The surface covered by this binder belonged to a SpoIIAA-like protein from Hymenobacter mucosus. It took in the largely hydrophobic faces of helices, an aromatic-lined patch beside the strands, and a rim of polar and charged side chains. The binder was a helical miniprotein of 80 residues. All the structures here were predictions, and each verdict on binding came from a computed assessment of the interface, not from an experiment.

The target sequence was: MPSSFHFESTCFSNAACTVVCSSAGYVRLNWTAAVASTFALQQVYEQTTLAMQRLGLNKILSNHAHRRPISAEMQQWLAEVWVPKAIHDANYGYCAIVESEEALTRLAVRAVGTVVGKQISFRYFNTVAEAEEWLTAQ

The starting binder was: NDDDVLAEAMEDLLLRALRLALREAERRGASSNTVEKLRMNVDWFESYVRRARRRRRRGGSAGSEDVRRAARIVAADLFF

Computed backbone of the complex, before any changes:
């Protein structure tokens, strides 16, 4: 018997990712292991912003358990086009990243944060459950 | 000048952190996805630093704000 009601719906799906909207107040990106075109990757991020706008959400849970590395061109597009637009259009403010090897990236993440400064609140987790707990407390 | 000194310190901080993360991932036998992500970011940022320092030597502009922009590009792969 559920002690609380949870509802999730798929907002968008393609070969790269299933974008899920959660009644817990965030959008979840469930990345596949597929090697995806720039177009398919950009669709995921654009649909994520639209979902956040439509539902009044500003939090993302990105599940990187299977996610493939992306090209430098895609990184540049994310940093210079998508992130500013998501902040402006949806007040995007929080990202929880689920990464099984997060400890290995922690030093790089901290160094990047020191150089970049605050833009969005980011945090790494080993599990979806931990990431959800953090996001709902924000 | 002072901004060039800051920019180079920021570059050194990021390079050191990225290289250490990659070395530790390789040493521990991390997944190929993790190693590939770190390798790509190390390679990209090393290339950026070479170009930026060449530009400074030629009297061009490559200051601390340019380093922050480059760091945001590295951040995009790590954070999204």
């Amino acid at each position: 018997m559920p002690s609380s009601f949870h509802f999730e719906s798929t907002c968008f799906s393609n070969a790269a990712c299933t974008v899920v909207c959660s009644s817990a107040g965030y959008v979840r990106l469930n990345w596949t292991a597929a090697v995806a075109s720039t177009f398919a990757l950009q669709q995921v991020y654009e649909q994520t912003t639209l979902a956040m706008q439509r539902l009044g959400l500003n939090k993302i849970l990105s599940n990187h358990a299977h996610r493939r590395p992306i090209s430098a061109e895609m990184q540049q597009w994310l940093a210079e086009v998508w992130v500013p637009k998501a902040i402006h259009d949806a007040n995007y403010g929080y990202c929880a990243i689920v990464e099984s090897e997060e400890a290995l990236t922690r030093l790089a993440v901290r160094a990047v944060g020191t150089v970049v400064g605050k833009q969005i609140s980011f945090r790494y987790f080993n599990t979806v459950a931990e990431a959800e707990e953090w996001l709902t407390a924000q | 000048n002072d901004d060039d000194v800051l920019a180079e310190a920021m570059e050194d901080l990021l390079l050191r952190a990225l290289r250490l993360a990659l070395r530790e991932a390789e040493r521990r036998g991390a997944s190929s996805n993790t190693v590939e992500k770190l390798r790509m970011n190390v390679d990209w940022f090393e290339s950026y630093v070479r170009r930026a320092r060449r530009r400074r030597r030629r009297g061009g502009s490559a200051g601390s704000e340019d380093v922050r922009r480059a760091a945001r590009i590295v951040a995009a792969d790590l954070f999204f």

At the outset, the binder's first helix lay along the target from Leu104 to Val115. Its second helix met the target's Pro69, Glu99 and Glu101, while its third helix and short tail reached from the target's Gln75 to Tyr45 and Tyr124. Each trial was made on the baseline, the best design up to that point, and compared with it.

The first trial, R69F in the binder's third helix, was expected to reduce affinity. Arg69 had formed a salt bridge with the target's Glu80, whereas phenylalanine merely rested against it. A nonpolar ring was probably a poor neighbour for a carboxylate, although hydrogen bonds to the target's Gln75 also disappeared elsewhere.

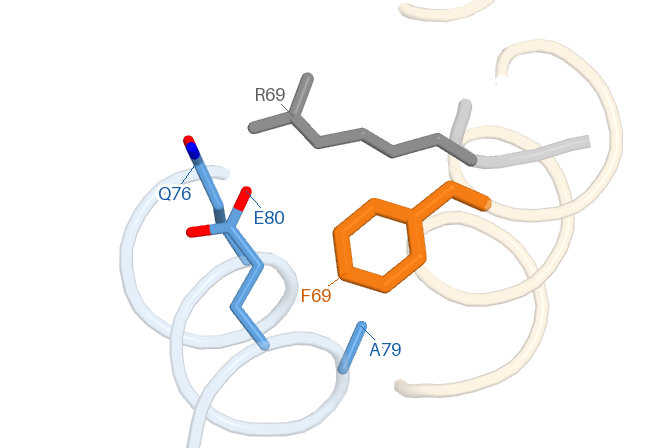
R69F is shown with the target's Gln76, Ala79 and Glu80, with the old side chain in gray, the new one in orange and target residues in blue. Each close-up shows one of several predicted models, with close polar atoms joined by dashes; only those that persist from model to model count as bonds in the text.

With F79W, in the binder's tail, the modelled interface held level. Phe79 had lain against the target's Val109, Val112, Phe122 and Tyr124. Tryptophan kept only Val112 and Phe122, but the binder's Leu78 picked up Val109, perhaps compensating. The baseline stayed.

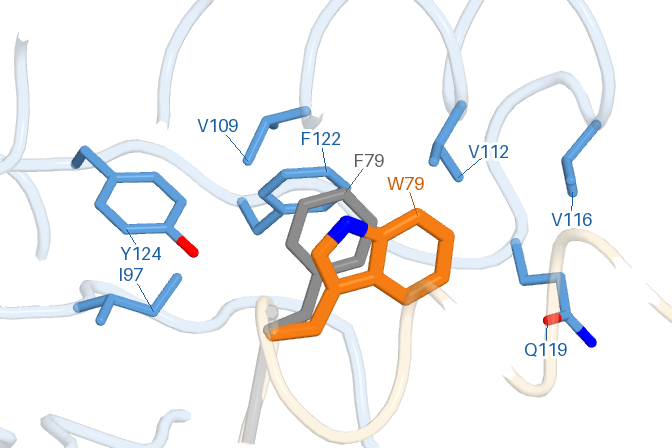
F79W appears among the target's Val109, Val112, Phe122 and Tyr124.

The next trial paired R72G with F80E, and the modelled interface deteriorated sharply. In the third helix, glycine gave up most of Arg72's contact with the target's Val116. At the binder's end, Phe80 had nestled among the target's Tyr45, Trp82, Val83, Tyr92 and Phe122, and glutamate retained only the tyrosines, hydrogen bonding to Tyr92. Charge in a hydrophobic pocket was a plausible cause, but glycine can also destabilize a helix, and the mutations were never separated.

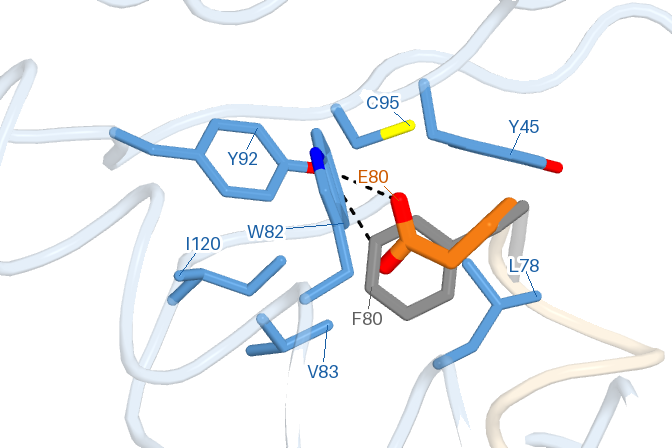
F80E is drawn with the target's Tyr45, Trp82, Val83 and Tyr92.

R69H made no appreciable difference to predicted affinity. Histidine replaced the salt bridge to the target's Glu80 with a hydrogen bond and some packing. Set beside phenylalanine, this suggested that a ring was acceptable here provided it was polar.

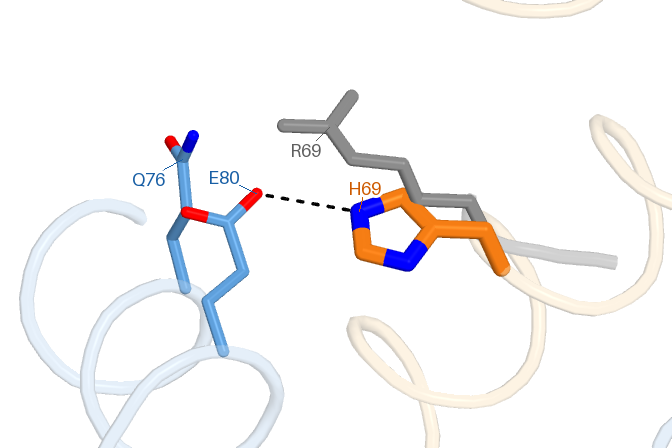
R69H is seen beside the target's Gln76 and Glu80.

After L78I, at the end of the third helix, the modelled interface was likewise about the same. Leu78's backbone hydrogen bond to the target's Tyr124 gave way to isoleucine packing against Val109, Phe122 and Tyr124, while the binder's Phe80 lost its hold on Phe122 and its bond to Tyr45. Gains and losses apparently balanced.

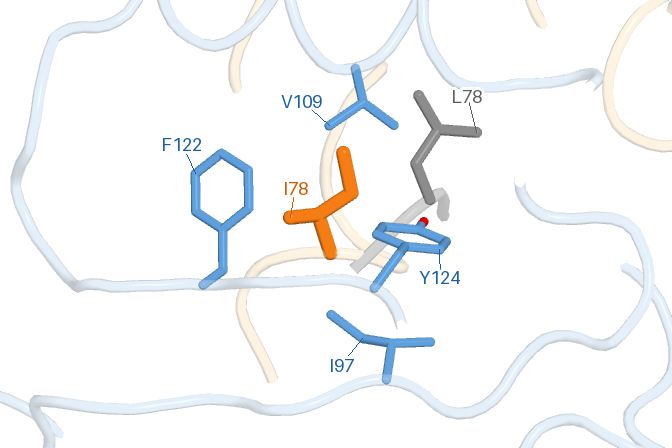
L78I is shown near the target's Val109, Phe122 and Tyr124, with the old binder superimposed on the new pose.

In the first helix, L14V left expected affinity essentially unchanged. Leu14 had covered the target's Ala111 and Val112, and the shorter valine settled against Val115 instead. It seemed that another part of the same hydrophobic face would serve.

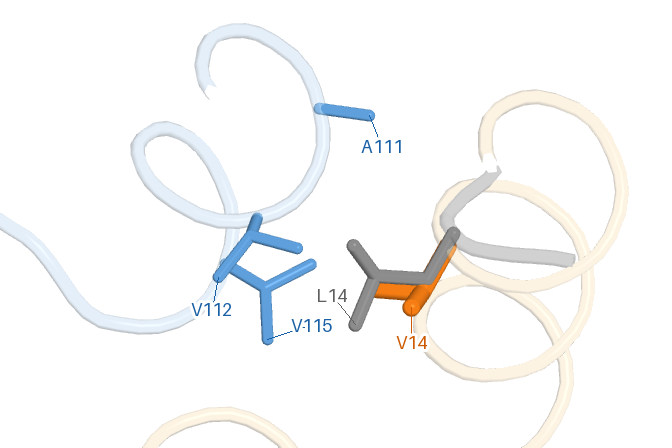
L14V faces the target's Ala111, Val112 and Val115.

N41L, in the second helix, neither improved nor worsened the modelled interface. Asn41 had hydrogen bonded to the target's Gln75, which leucine only grazed. That bond therefore looked dispensable, and the starting design remained the baseline.

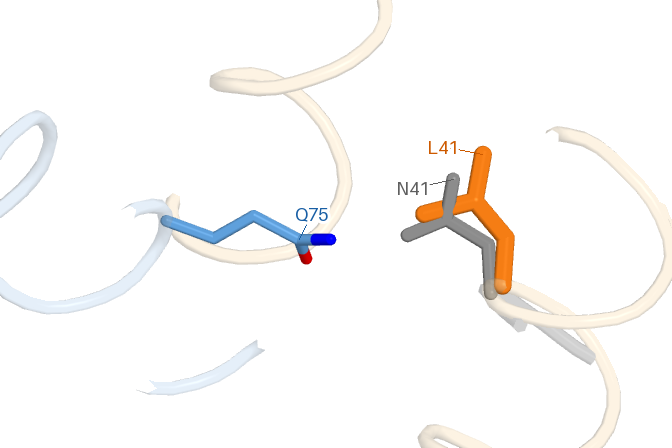
N41L is drawn next to the target's Gln75.

Together, L14A and N33S were expected to reduce affinity. Alanine left the target's Ala111 and Val112 and scarcely reached Val115. In the second helix, Asn33 had only skimmed the target's loop from His66 to Pro69, and serine skimmed Pro69 alone. More packing was lost at position 14, but this trial could not apportion the cost.

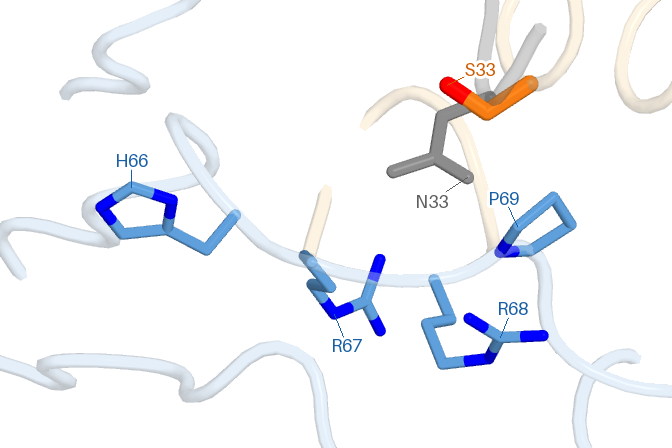
N33S lies by the target's His66, Arg67, Arg68 and Pro69.

A76D, in the third helix, was expected to reduce affinity severely. Ala76 had sat snugly against the target's Gln75 and Leu78. With aspartate, the binder could not be placed with any confidence, so there were no new contacts to interpret. Presumably a larger, charged group could not be accommodated so close to the target's helix.

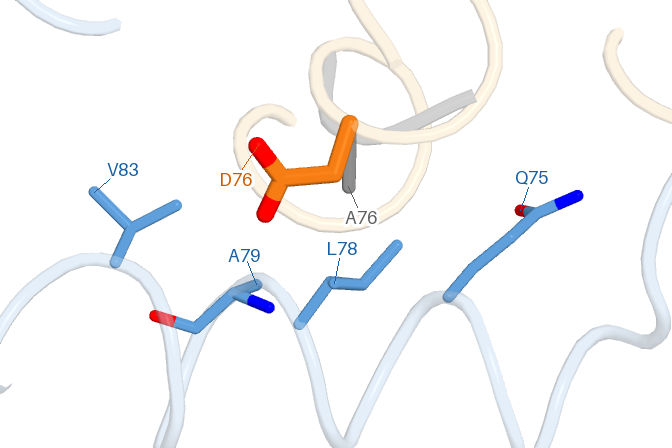
A76D is shown with the target's Gln75, Leu78, Ala79 and Val83.

When L14A was tried alone, the modelled interface deteriorated, so N33S was not needed for a loss. Alanine again abandoned the target's Ala111 and Val112 and just brushed Val115. Other residues of the first helix gained contacts, but the binder's Ser31 lost its bonds to the target's Glu101. Since valine had been tolerated, position 14 appeared to need more hydrophobic bulk than a methyl group.

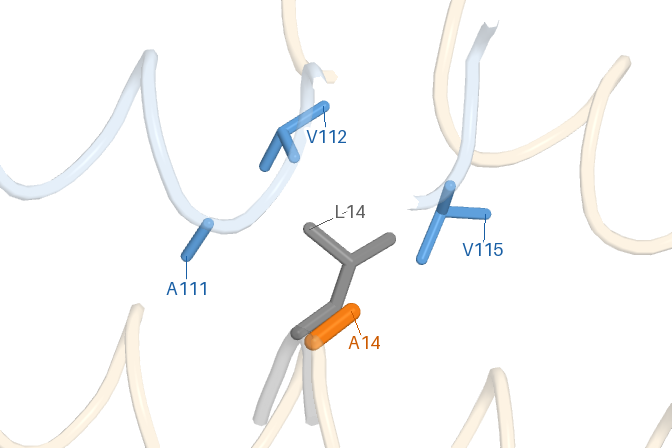
L14A is seen opposite the target's Ala111, Val112 and Val115.

Predicted affinity hardly moved with I73V in the third helix. Valine preserved isoleucine's packing on the target's Gln75 and Gln76 and its backbone hydrogen bond to Gln75. The binder's Arg69 lost its salt bridge to Glu80 at no evident cost, suggesting that the bridge itself mattered little.

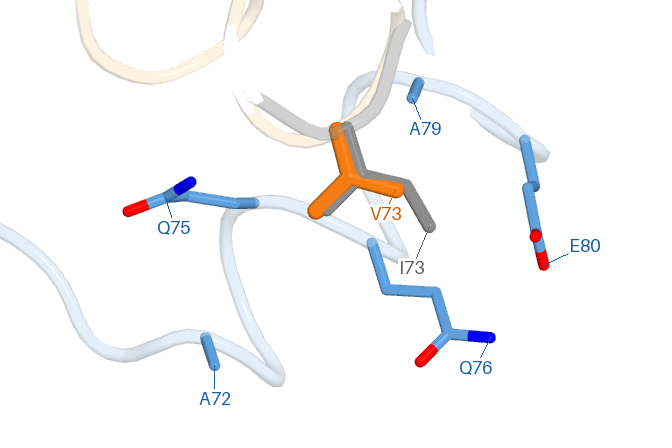
I73V sits near the target's Gln75 and Gln76.

Combining R68V with F79L also left the modelled interface on a par with the baseline. In the third helix, position 68 shifted from the target's Val115 to Val116. Leucine at 79 kept Val109 and Phe122 but released Val112 and Tyr124. Both offered nonpolar groups to a nonpolar surface, though opposing effects could have cancelled.

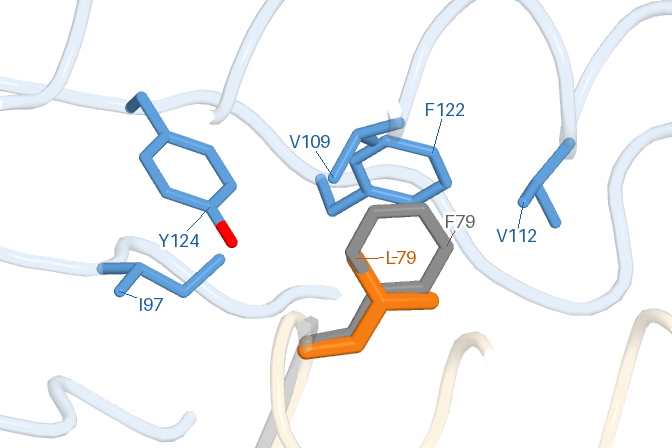
F79L is drawn among the target's Val109, Val112, Phe122 and Tyr124.

M40I, in the second helix, was expected to enhance affinity, and it became the baseline. Methionine had made only glancing contact with the target's Pro69, Ile70 and Ser71. Isoleucine was just as loosely engaged, with Pro69, Ile70, Ala72 and Gln75. The contacts did not explain the gain.

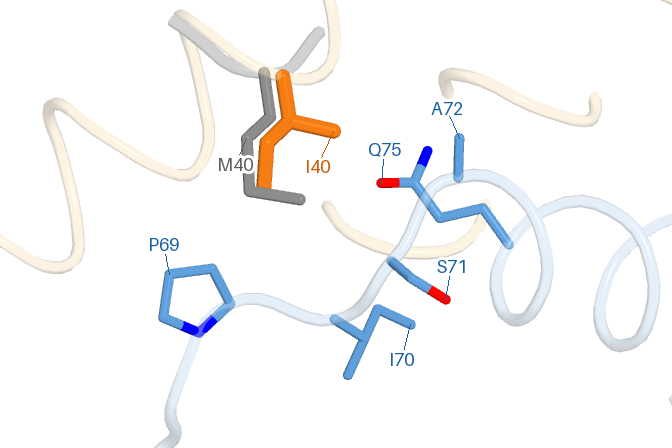
M40I is shown along the target's Pro69, Ile70, Ser71, Ala72 and Gln75.

On that background, I73V and D77S were introduced together, and the modelled interface improved. Valine again kept its contacts with the target's Gln75 and Gln76. Serine surrendered Asp77's salt bridge to the target's Arg67 and its packing on Ile70, staying against Gln75, while the binder's Val74 gained the target's Val112. A small, neutral residue may have let the third helix settle better. I73V had been neutral earlier, but D77S was never tested alone, so the credit belonged to the pair. Both were carried forward.

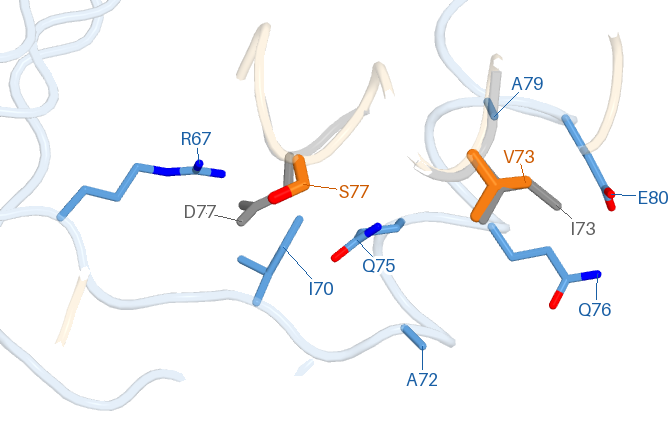
I73V and D77S appear with the target's Arg67, Ile70, Gln75 and Gln76.

Next came L78F, which was expected to enhance affinity further and joined the baseline. Leu78 had by then been resting on the target's Ala108 and Val109. Phenylalanine spanned Thr105, Val109 and Tyr124 and kept the backbone bond to Tyr124. Nearby, the binder's Ser77 gained a hydrogen bond to Gln75, and Phe80's backbone bonded to Ser62. The broad ring probably filled this site better than leucine or isoleucine.

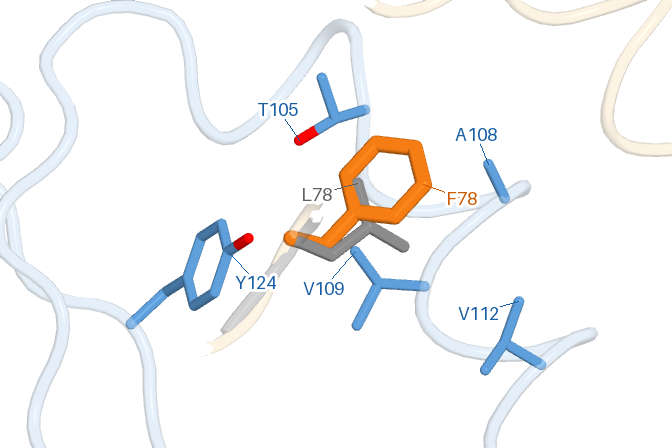
L78F is set among the target's Thr105, Ala108, Val109 and Tyr124.

With F78Q, the modelled interface deteriorated. Glutamine touched only the target's Val109, losing Thr105 and both the packing and the backbone bond at Tyr124. A flexible, polar side chain seemed ill suited to this mostly nonpolar site, and Phe78 was retained.

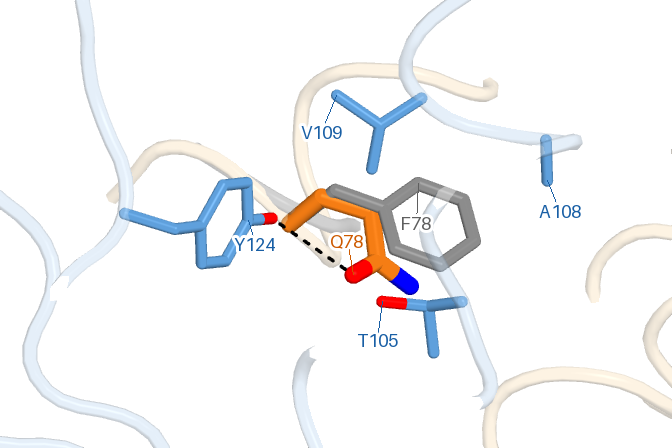
F78Q is drawn with the target's Thr105, Ala108, Val109 and Tyr124.

One residue along, F79Q brought no clear change in expected affinity. Phe79 had contacted the target's Ile97, Val109, Phe122 and Tyr124, and glutamine kept only Phe122. The contacts did not explain why this cost so little, but as with tryptophan and leucine, the position proved forgiving. The baseline kept its phenylalanine.

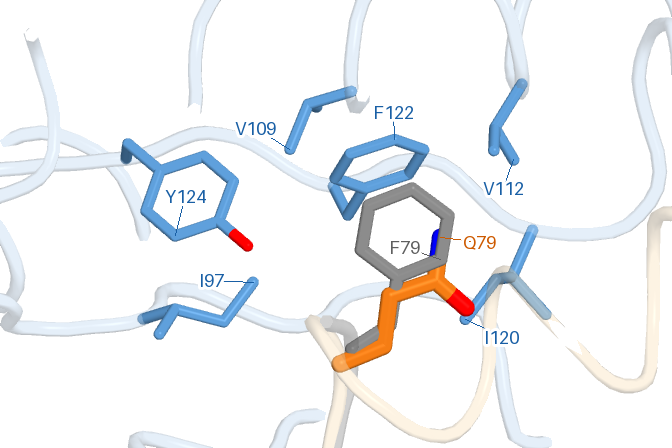
F79Q is seen near the target's Ile97, Val109, Phe122 and Tyr124.

The modelled interface stayed much as it was after W44Y in the second helix. Tryptophan had leaned on the target's Ala72, which tyrosine hardly reached. The binder's Ile40 moved against Ala72, possibly making up the difference. The mutation was not adopted.

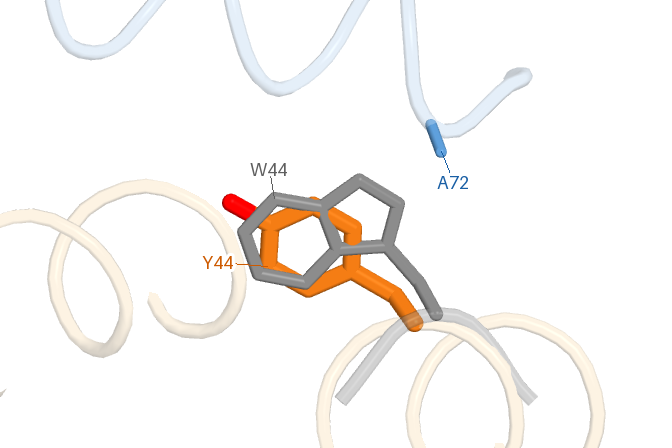
W44Y is shown beside the target's Ala72.

S31H, in the loop between the binder's first and second helices, had no real effect on predicted affinity. Serine had bonded to the target's Glu101 through both backbone and side chain, and histidine kept just the backbone bond. The hydroxyl was apparently not essential, and the baseline stood.

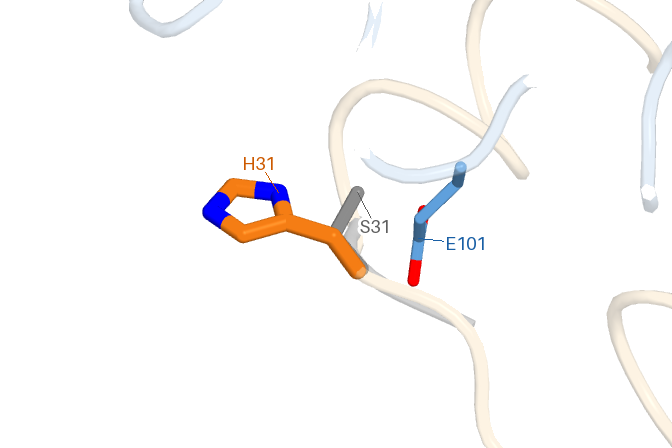
S31H is drawn next to the target's Glu101.

The best design overall thus carried M40I, I73V, D77S and L78F. Its modelled interface was confidently predicted and far better than that of the starting design.

Its sequence was: NDDDVLAEAMEDLLLRALRLALREAERRGASSNTVEKLRINVDWFESYVRRARRRRRRGGSAGSEDVRRAARVVAASFFF

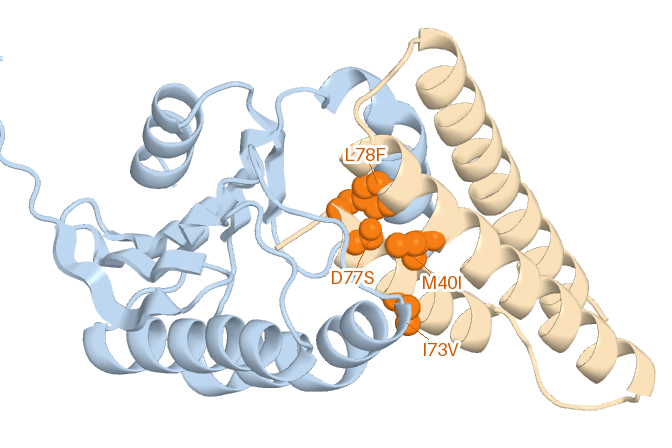
The whole final complex is shown with the target in pale blue, the binder in pale orange and the side chains that differ from the start as orange spheres.

For this target, the predictions favored a binder anchored by well-fitted hydrophobic side chains. They preferred phenylalanine at binder position 78, against the target's Thr105, Val109 and Tyr124, and leucine or valine at 14, on the face formed by Ala111, Val112 and Val115. They supported keeping the small Ala76 against the target's Gln75 and Leu78 and, less certainly, Phe80 in the pocket of Tyr45, Trp82, Val83 and Tyr92. Around the target's Gln75, they favored isoleucine at binder position 40 and the pairing of Val73 with Ser77. Position 69 did best with a polar partner for Glu80, while 31, 41, 44 and 79 tolerated the substitutions tried. What the predictions counselled against was aspartate at 76, glycine at 72 together with glutamate at 80, glutamine at 78, alanine at 14 and phenylalanine at 69.